Interviewer: The target is a bacterial protein, the YjdM C-terminal domain-containing protein.

Its sequence: MSDIVVKDSNGTVLVDGDSVTTVKDLKVKGTSETLKRGTLVKNIRLTGRAGEIECNTKKVKGLVLRTEFLKKA

The starting antibody Fv, numbered sequentially along each chain: VH: EVQLVQSGAEVKKPGESLKISCKGSGYKSTSYEIGWVRQMPGKGLEWMGMIHLSSSNIRYSPSFQGQVTISADKSITTAYLQWSSLKASDTAMYYCARYRVSYNGRFLDPWGQGTLVTVSS VL: DIVMTQTPLSSPVTLGQPASISCRSSQSLTRIFGNVYLSWLQQRPGQPPRLLIYKASNRASGVPDRFSGSGAGTDFTLKISRVEAEDVGVYYCMQTTEYPYTFGGGTKVEIK

A model of the two together, with the target as the first chain:
């Protein structure tokens, strides 16, 4: 089994339950939603894959974001 | 082979402080999380919280927030669970376990041998 | 918090006969990519818990094939096809879908 280390855009380790902010506008794939730069995203989950996290918004459950566009809050 | 070795059994009085330890061996990375689990005499398992060794990120179960302190010393791959003032109701077996996030899921493996804490007057 | 409900509380079983343990969660344990964050633990008398099953149905290393896990969503089952004396103990389901992580109340398997 391989363990996954997930890091934000600055190399800071991310774990389940962390909060992050977006470092640019992010279009939500498959929807019309855009997360504006600086949007706070709480209670993230690691997906088991490097470079990404899962989160929820009011409109989208299980949204996947790339950590290269996120900064630990 | 990863192993978790916990500190020995403790007999304490109410009001005393206590810090118990969970030392990992067989791995060099501190990118893992250590969780703490309480088992009161004759009862089931309760997740207390966990700490990521390298980042020092800590998550507590709401039931244990403010009741205990979880900490770590990553230089010796050791996590700690501590009380500032023990109560008789803290009498229990305390386990540590390594929390894994992998392609195959999320689970606690391996487990330490347990530390029995007895608090009585 | 996700409530994990196990049945039965106690499962006395004749040696060599099957045992079946049920675990129900208060909400789905299935996440994106089909991941199911349900584990089964065995605690033999006087011993720490040990991992038996992860991801609902995968046996951990060194676990005999008489142990099998199944289920999805909110309903999960651990089966022991032929109970042996060494299988005596308490079995717990555990979810790691969201904080706080929670366990079922345990099922005691004993030889009658």
């Amino acid at each position: 089994m391989s363990d996954i280390v997930v890091k934000d855009s600055n190399g800071t380790v991310l774990v389940d339950g962390d909060s992050v902010t977006t470092v640019k506008d992010l279009k939500v794939k498959g929807t019309s939603e855009t997360l504006k730069r600086g949007t706070l995203v709480k209670n993230i989950r690691l997906t088991g894959r490097a470079g990404e996290i899962e989160c929820n918004t009011k409109k989208v459950k299980g949204l996947v974001l790339r950590t290269e566009f996120l900064k630990k809050a | 082979e990863v192993q978790l070795v916990q500190s020995g059994a403790e007999v304490k009085k109410p009001g005393e402080s206590l810090k118990i330890s969970c030392k990992g061996s067989g791995y060099k990375s501190t990118s893992y999380e250590i969780g703490w689990v309480r088992q009161m005499p004759g009862k089931g398992l309760e997740w207390m919280g966990m700490i990521h060794l390298s980042s020092s990120n800590i998550r507590y179960s709401p039931s244990f927030q403010g009741q205990v302190t979880i900490s770590a010393d990553k230089s010796i791959t050791t996590a700690y669970l501590q009380w500032s003032s023990l109560k008789a109701s803290d009498t229990a077996m305390y386990y540590c376990a390594r929390y894994r996030v992998s392609y195959n899921g999320r689970f606690l493996d391996p487990w330490g041998q347990g530390t029995l804490v007895t608090v009585s007057s | 918090d996700i409530v994990m409900t196990q049945t039965p509380l106690s499962s006395p079983v004749t040696l060599g006969q099957p045992a079946s343990i049920s675990c129900r969660s208060s909400q789905s344990l299935t996440r994106i990519f089909g991941n199911v964050y349900l584990s089964w633990l065995q605690q033999r008398p006087g011993q720490p818990p040990r991992l038996l099953i992860y991801k609902a149905s995968n046996r951990a290393s060194g676990v005999p094939d008489r142990f099998s896990g199944s289920g999805a969503g909110t309903d999960f089952t651990l089966k022991i096809s032929r109970v042996e004396a060494e299988d005596v103990g308490v079995y717990y389901c555990m979810q790691t879908t969201e904080y706080p992580y929670t366990f079922g109340g345990g099922t005691k398997v004993e030889i009658k």

Designer: All structures and binding outcomes here are computed predictions, not measurements.

Interviewer: Would light-chain I32L with F33K bind better or worse than the starting design?

Designer: Neither; the prediction is about the same. Light-chain Ile32 rests against the target's Glu54, Gly62 and Val64, whereas leucine only grazes Gly62 and Leu63. Lysine trades the phenylalanine's packing on target Arg49 for a salt bridge to Glu52. The pose shifts, and gains and losses may cancel. The start remains the working design.

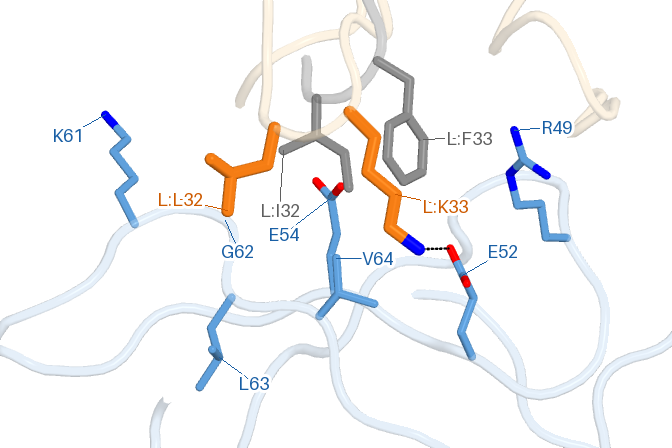
Light-chain I32L and F33K near target Arg49, Glu52, Glu54 and Val64, with old side chains gray, new ones orange and target residues blue. Throughout, dashed lines are the polar contacts of just the one model drawn; some don't hold up in repeat predictions, and the text doesn't count them.

Interviewer: Evaluate light-chain Y37T: better binder, worse, or equivalent?

Designer: Equivalent, as modelled. The tyrosine lies against target Arg45, while the shorter threonine makes no lasting contact. That packing seems dispensable, but the replacement is not kept.

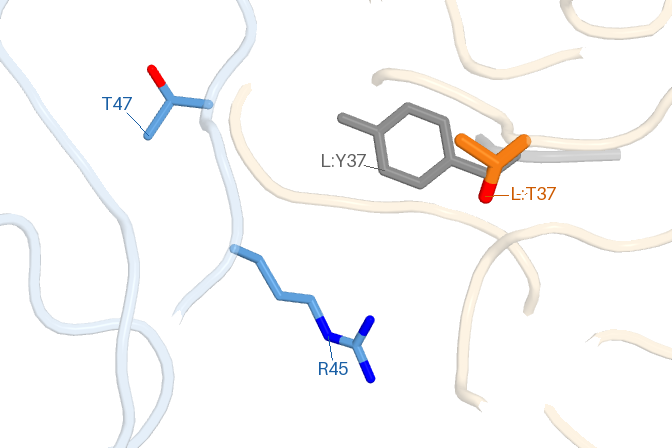
Light-chain Y37T beside target Arg45 and Thr47.

Interviewer: Does binding survive light-chain R31D with T96E intact?

Designer: No, it is predicted to weaken. Light-chain Arg31 packs against target Arg45 despite their like charges, and forms a salt bridge with Glu54. Light-chain Thr96 just brushes that target arginine. Acids might seem to suit it, but this candidate has no reliable pose. Putting aspartate near target Glu54 may be the trouble, though neither replacement is tested alone.

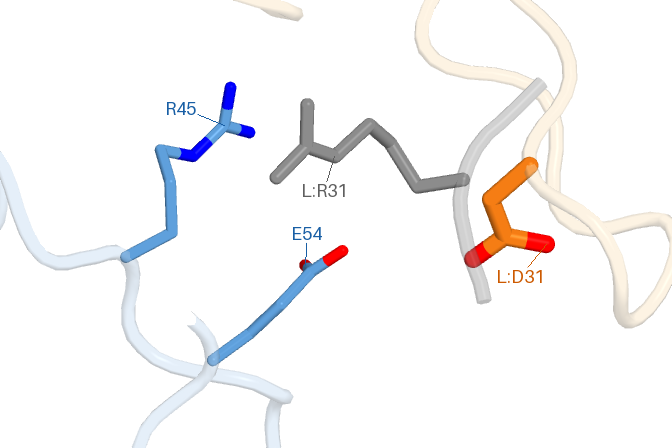
Light-chain R31D, laid onto the earlier design's pose, with target Arg45 and Glu54.

Interviewer: Should light-chain F33Y bind worse than the working design?

Designer: No, it is predicted to bind better. The ring still lies against target Arg49, and now also packs against Glu52 and hydrogen-bonds to it. The added hydroxyl probably gives that carboxylate a partner without sacrificing aromatic packing. This becomes the working design.

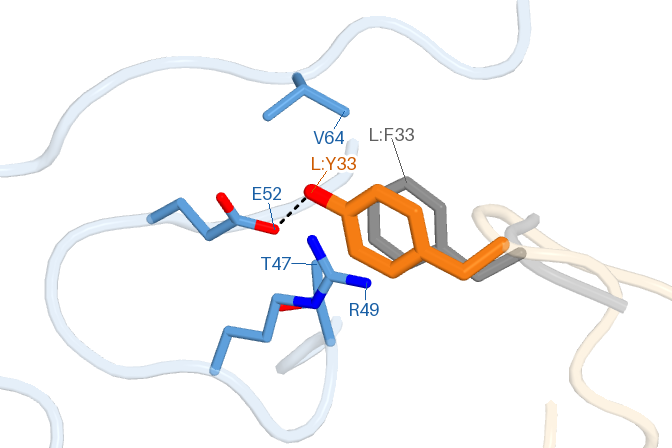
Light-chain F33Y among target Thr47, Arg49, Glu52 and Val64.

Interviewer: Is heavy-chain N57D expected to increase affinity?

Designer: No, a decrease is expected. The asparagine touches target Val15 and hydrogen-bonds to Asp18. Aspartate cannot donate that bond and probably repels the target's acid. It holds no steady contact, the pose moves, and light-chain Tyr101 loses its hydrogen bond to target Asp16.

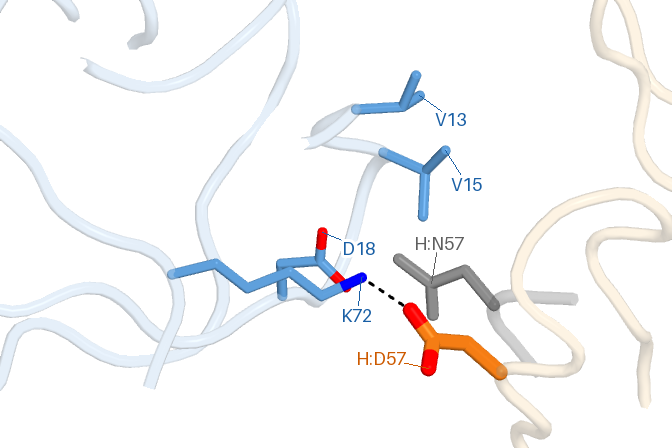
Heavy-chain N57D with target Val13, Val15, Asp18 and Lys72.

Interviewer: Your verdict on heavy-chain E33I with light-chain Y101F: help, hindrance, or neither?

Designer: A predicted hindrance. Isoleucine loses the glutamate's contact with target Val15. Phenylalanine lacks the hydroxyl that bonds to target Asp16, and only skims Arg45. Heavy-chain Arg59 also stops packing against target Gly17. Either replacement could be responsible.

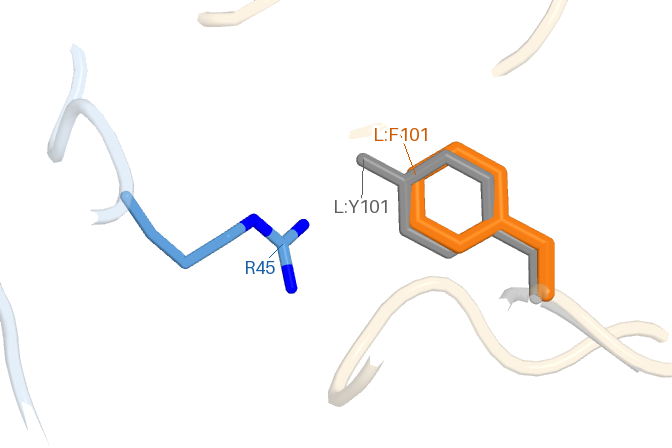
Light-chain Y101F near target Arg45, with the old binder laid onto the new pose.

Interviewer: Would light-chain Y33Q with Y37F bind better or worse?

Designer: Far worse, by prediction. In the working design, light-chain Tyr33 engages target Arg49 and Glu52, while light-chain Tyr37 only grazes target Thr47. The candidate has no dependable pose to inspect. Since threonine is tolerated at position 37, losing the ring at 33 is the likelier cause, but that is an inference.

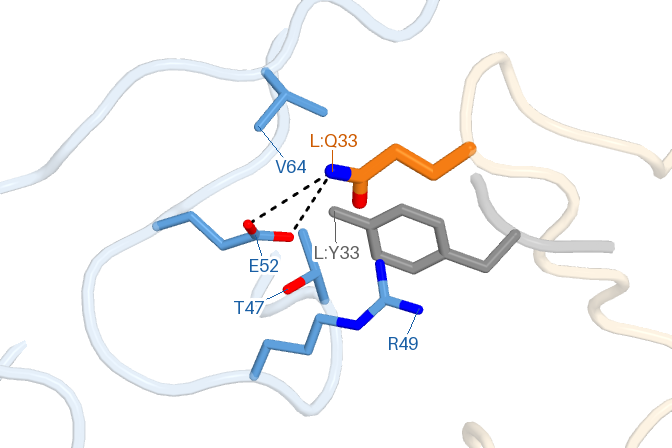
Light-chain Y33Q with target Thr47, Arg49, Glu52 and Val64.

Interviewer: How does heavy-chain N104A rate: better, worse, or equivalent?

Designer: Equivalent in the prediction. This CDR-H3 asparagine has no steady partner, while alanine touches target Met1. A salt bridge also appears between light-chain Glu98 and target Arg45. The added contacts bring no clear benefit, so asparagine stays.

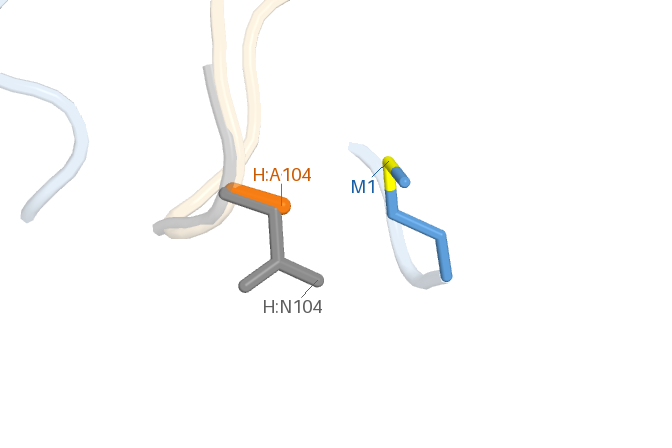
Heavy-chain N104A beside target Met1.

Interviewer: Does binding hold up under heavy-chain R59T with light-chain Y33D?

Designer: No, predicted binding weakens greatly. The arginine lies against target Gly17 and hydrogen-bonds to its backbone, and the tyrosine engages target Arg49 and Glu52. No trustworthy pose emerges without them. Threonine may be too short, and aspartate may repel target Glu52, but their effects cannot be separated.

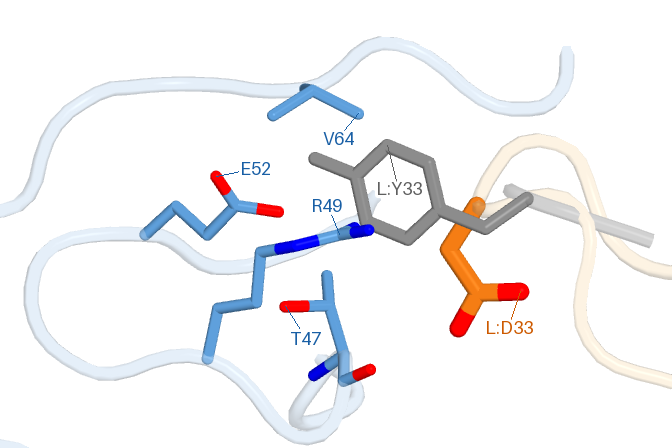
Light-chain Y33D with target Thr47, Arg49, Glu52 and Val64.

Interviewer: Should we expect light-chain Y99L to bind worse than the working design?

Designer: No, it is expected to bind better. This CDR-L3 tyrosine only brushes target Gly17 and Asn43, whereas leucine settles against Asp16. Heavy-chain Arg59 trades its packing on target Gly17 for Val15 and bonds to the Asp16 backbone, and heavy-chain Tyr103 gains a backbone hydrogen bond with target Gly48. The smaller side chain may let the loops seat more closely. Leucine is carried forward.

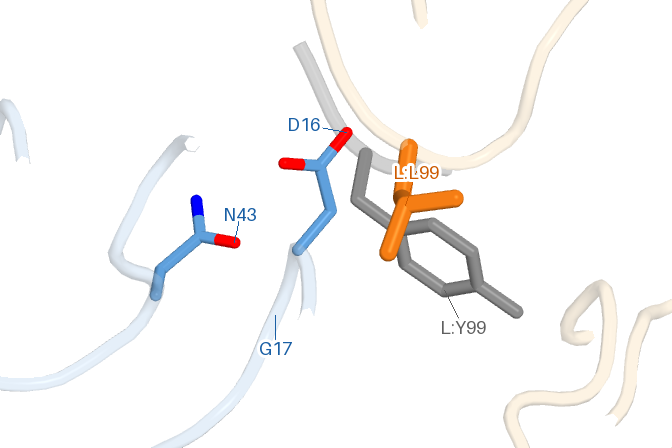
Light-chain Y99L near target Asp16, Gly17 and Asn43.

Interviewer: Is heavy-chain Y99F with light-chain I32V expected to raise affinity?

Designer: Yes, an increase is expected. Phenylalanine gives up the tyrosine's hydrogen bond to target Asp16 and has no steady contact. Valine keeps the isoleucine's packing against target Thr47, Glu54 and Val64 and adds Gly62, while light-chain Arg31 gains packing on target Glu54. A snugger CDR-L1 may outweigh the lost bond, but the credit belongs to the pair, and both are kept.

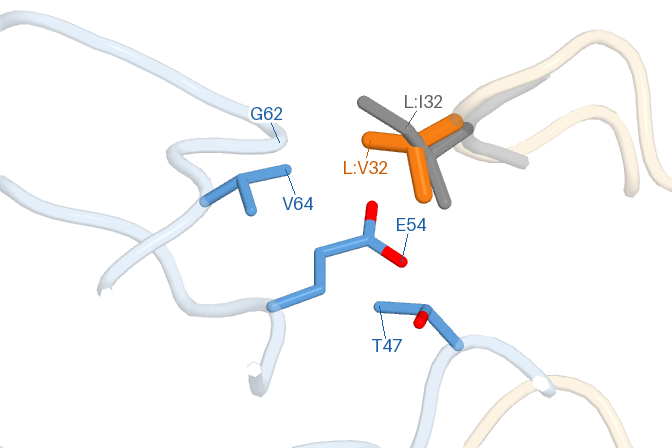
Light-chain I32V among target Thr47, Glu54, Gly62 and Val64.

Interviewer: Is light-chain V32K a help, a hindrance, or neither?

Designer: A large hindrance, as computed. Lysine loses target Thr47 but still touches Glu54, Gly62 and Val64, and even hydrogen-bonds to the Gly62 backbone. The contacts don't explain so large a drop. Possibly it is costly to confine a long, charged side chain there without a salt bridge.

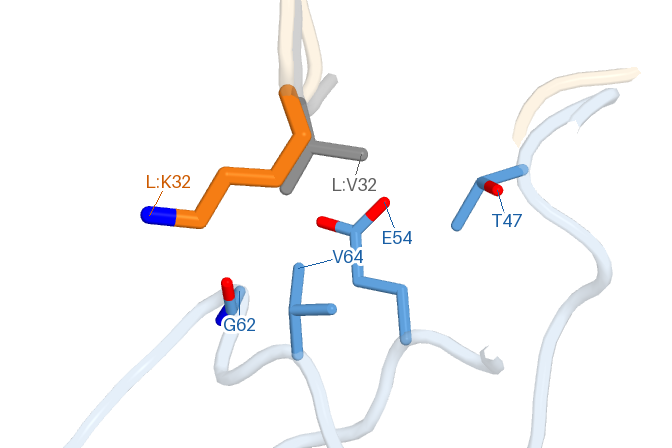
Light-chain V32K among target Thr47, Glu54, Gly62 and Val64.

Interviewer: Would heavy-chain Y103K with light-chain E98D bind better or worse?

Designer: Better, in the prediction. The tyrosine now only skims the target, whereas lysine lies against target Met1 and makes a backbone-to-backbone hydrogen bond with Gly48. Aspartate preserves the glutamate's salt bridge to target Arg45, which also gains a hydrogen bond from the light-chain Thr97 backbone and packing from light-chain Leu99. The shorter acid may draw that loop closer, though either replacement could drive the gain. Both join the working design.

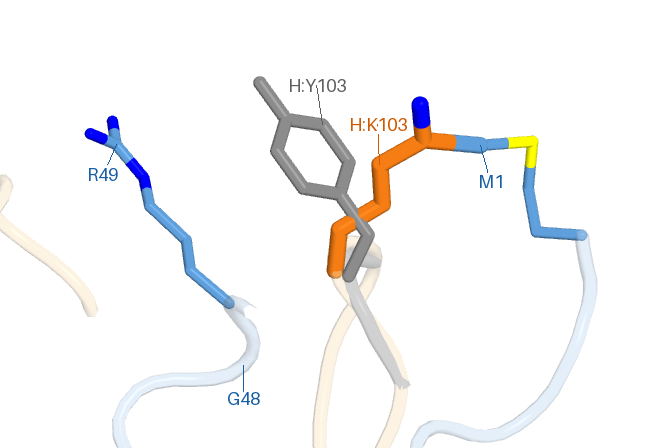
Heavy-chain Y103K with target Met1, Gly48 and Arg49.

Interviewer: Evaluate heavy-chain V101I with S102T: better, worse, or equivalent?

Designer: Predicted to be equivalent. Like valine, isoleucine pairs its backbone with target Ile4 and packs against Ile4 and Leu46. Threonine stays as peripheral as serine. Elsewhere, packing rearranges around target Val13 and Val15, and the bond to Gly48 is lost. The extra bulk seems to add nothing, and neither replacement is kept.

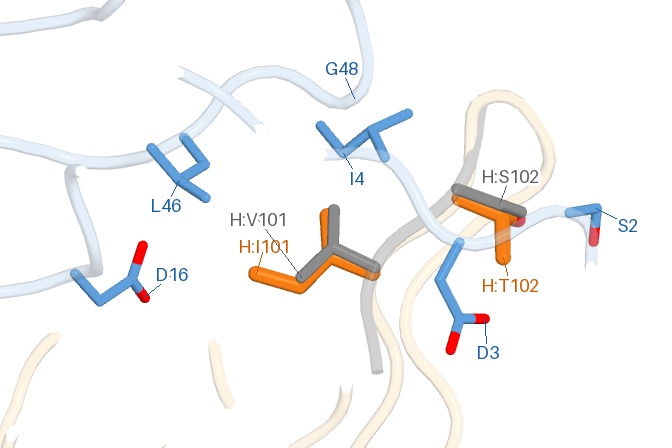
Heavy-chain V101I and S102T near target Asp3, Ile4, Leu46 and Gly48.

Interviewer: Does binding survive heavy-chain S31N intact?

Designer: Yes, intact, as modelled. Serine scarcely reaches target Val5, while the longer asparagine rests against it. That contact appears to matter little, so serine stays.

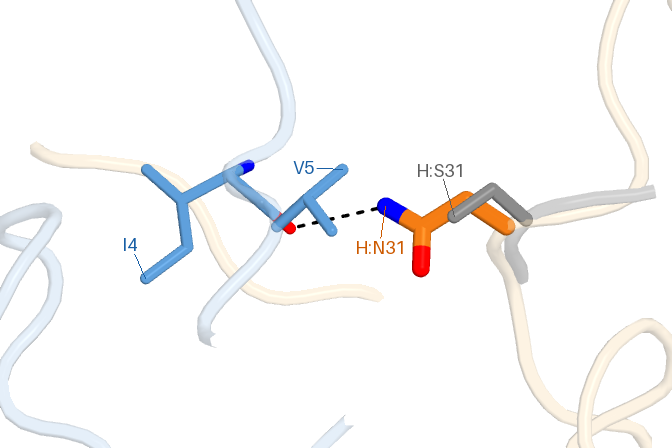
Heavy-chain S31N beside target Ile4 and Val5.

Interviewer: Should heavy-chain S31R with light-chain D98N bind worse than the working design?

Designer: No, the prediction is about the same. Arginine also packs against target Val5, while the neutral asparagine gives up the salt bridge to target Arg45. Either the effects offset each other or that bridge contributes little. The candidate is not adopted.

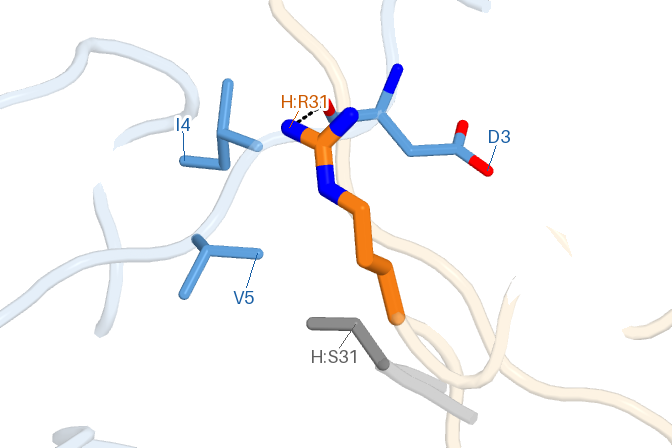
Heavy-chain S31R with target Asp3, Ile4 and Val5.

Interviewer: Which design comes out best overall?

Designer: The one carrying heavy-chain Y99F and Y103K with light-chain I32V, F33Y, E98D and Y99L. It is predicted to bind far better than the start, and its interface is modelled with confidence.

Its sequence: VH: EVQLVQSGAEVKKPGESLKISCKGSGYKSTSYEIGWVRQMPGKGLEWMGMIHLSSSNIRYSPSFQGQVTISADKSITTAYLQWSSLKASDTAMYYCARFRVSKNGRFLDPWGQGTLVTVSS VL: DIVMTQTPLSSPVTLGQPASISCRSSQSLTRVYGNVYLSWLQQRPGQPPRLLIYKASNRASGVPDRFSGSGAGTDFTLKISRVEAEDVGVYYCMQTTDLPYTFGGGTKVEIK

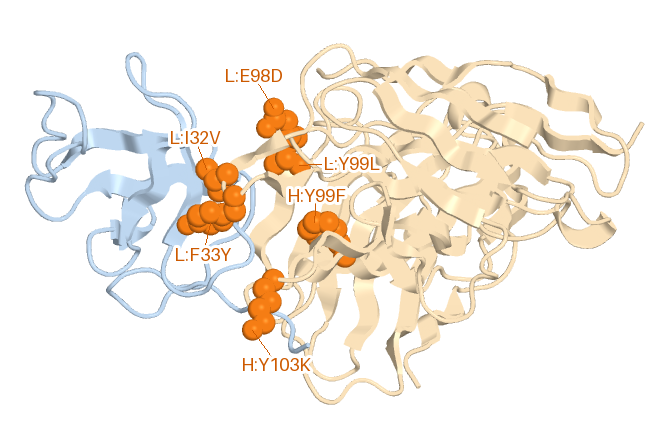
The final complex, with the target pale blue, the binder pale orange and side chains that differ from the start as orange spheres.

Interviewer: What does this target want from a binder?

Designer: The predictions favor hydrogen-bond donors and well-placed arginines facing its acids. Heavy-chain Asn57 serves target Asp18, and light-chain Tyr33 bonds to target Glu52 while laying its ring against Arg49; single replacements support both choices. In the final model, heavy-chain Arg100 and Arg106 pair with target Asp3 and Asp16, and light-chain Arg31 and Tyr101 with target Glu54 and Asp16.

They also favor modest aliphatic side chains for packing: leucine at light-chain 99, valine at light-chain 32, and valine or isoleucine at heavy-chain 101, whose backbone pairs with target Ile4. Heavy-chain 31, 102 and 104 appear more forgiving.

They disfavor aspartate at heavy-chain 57 and, strongly, lysine at light-chain 32. With less certainty, because these replacements come in pairs, they also argue against acids at light-chain 31 or 33 and against removing the hydroxyl of light-chain Tyr101.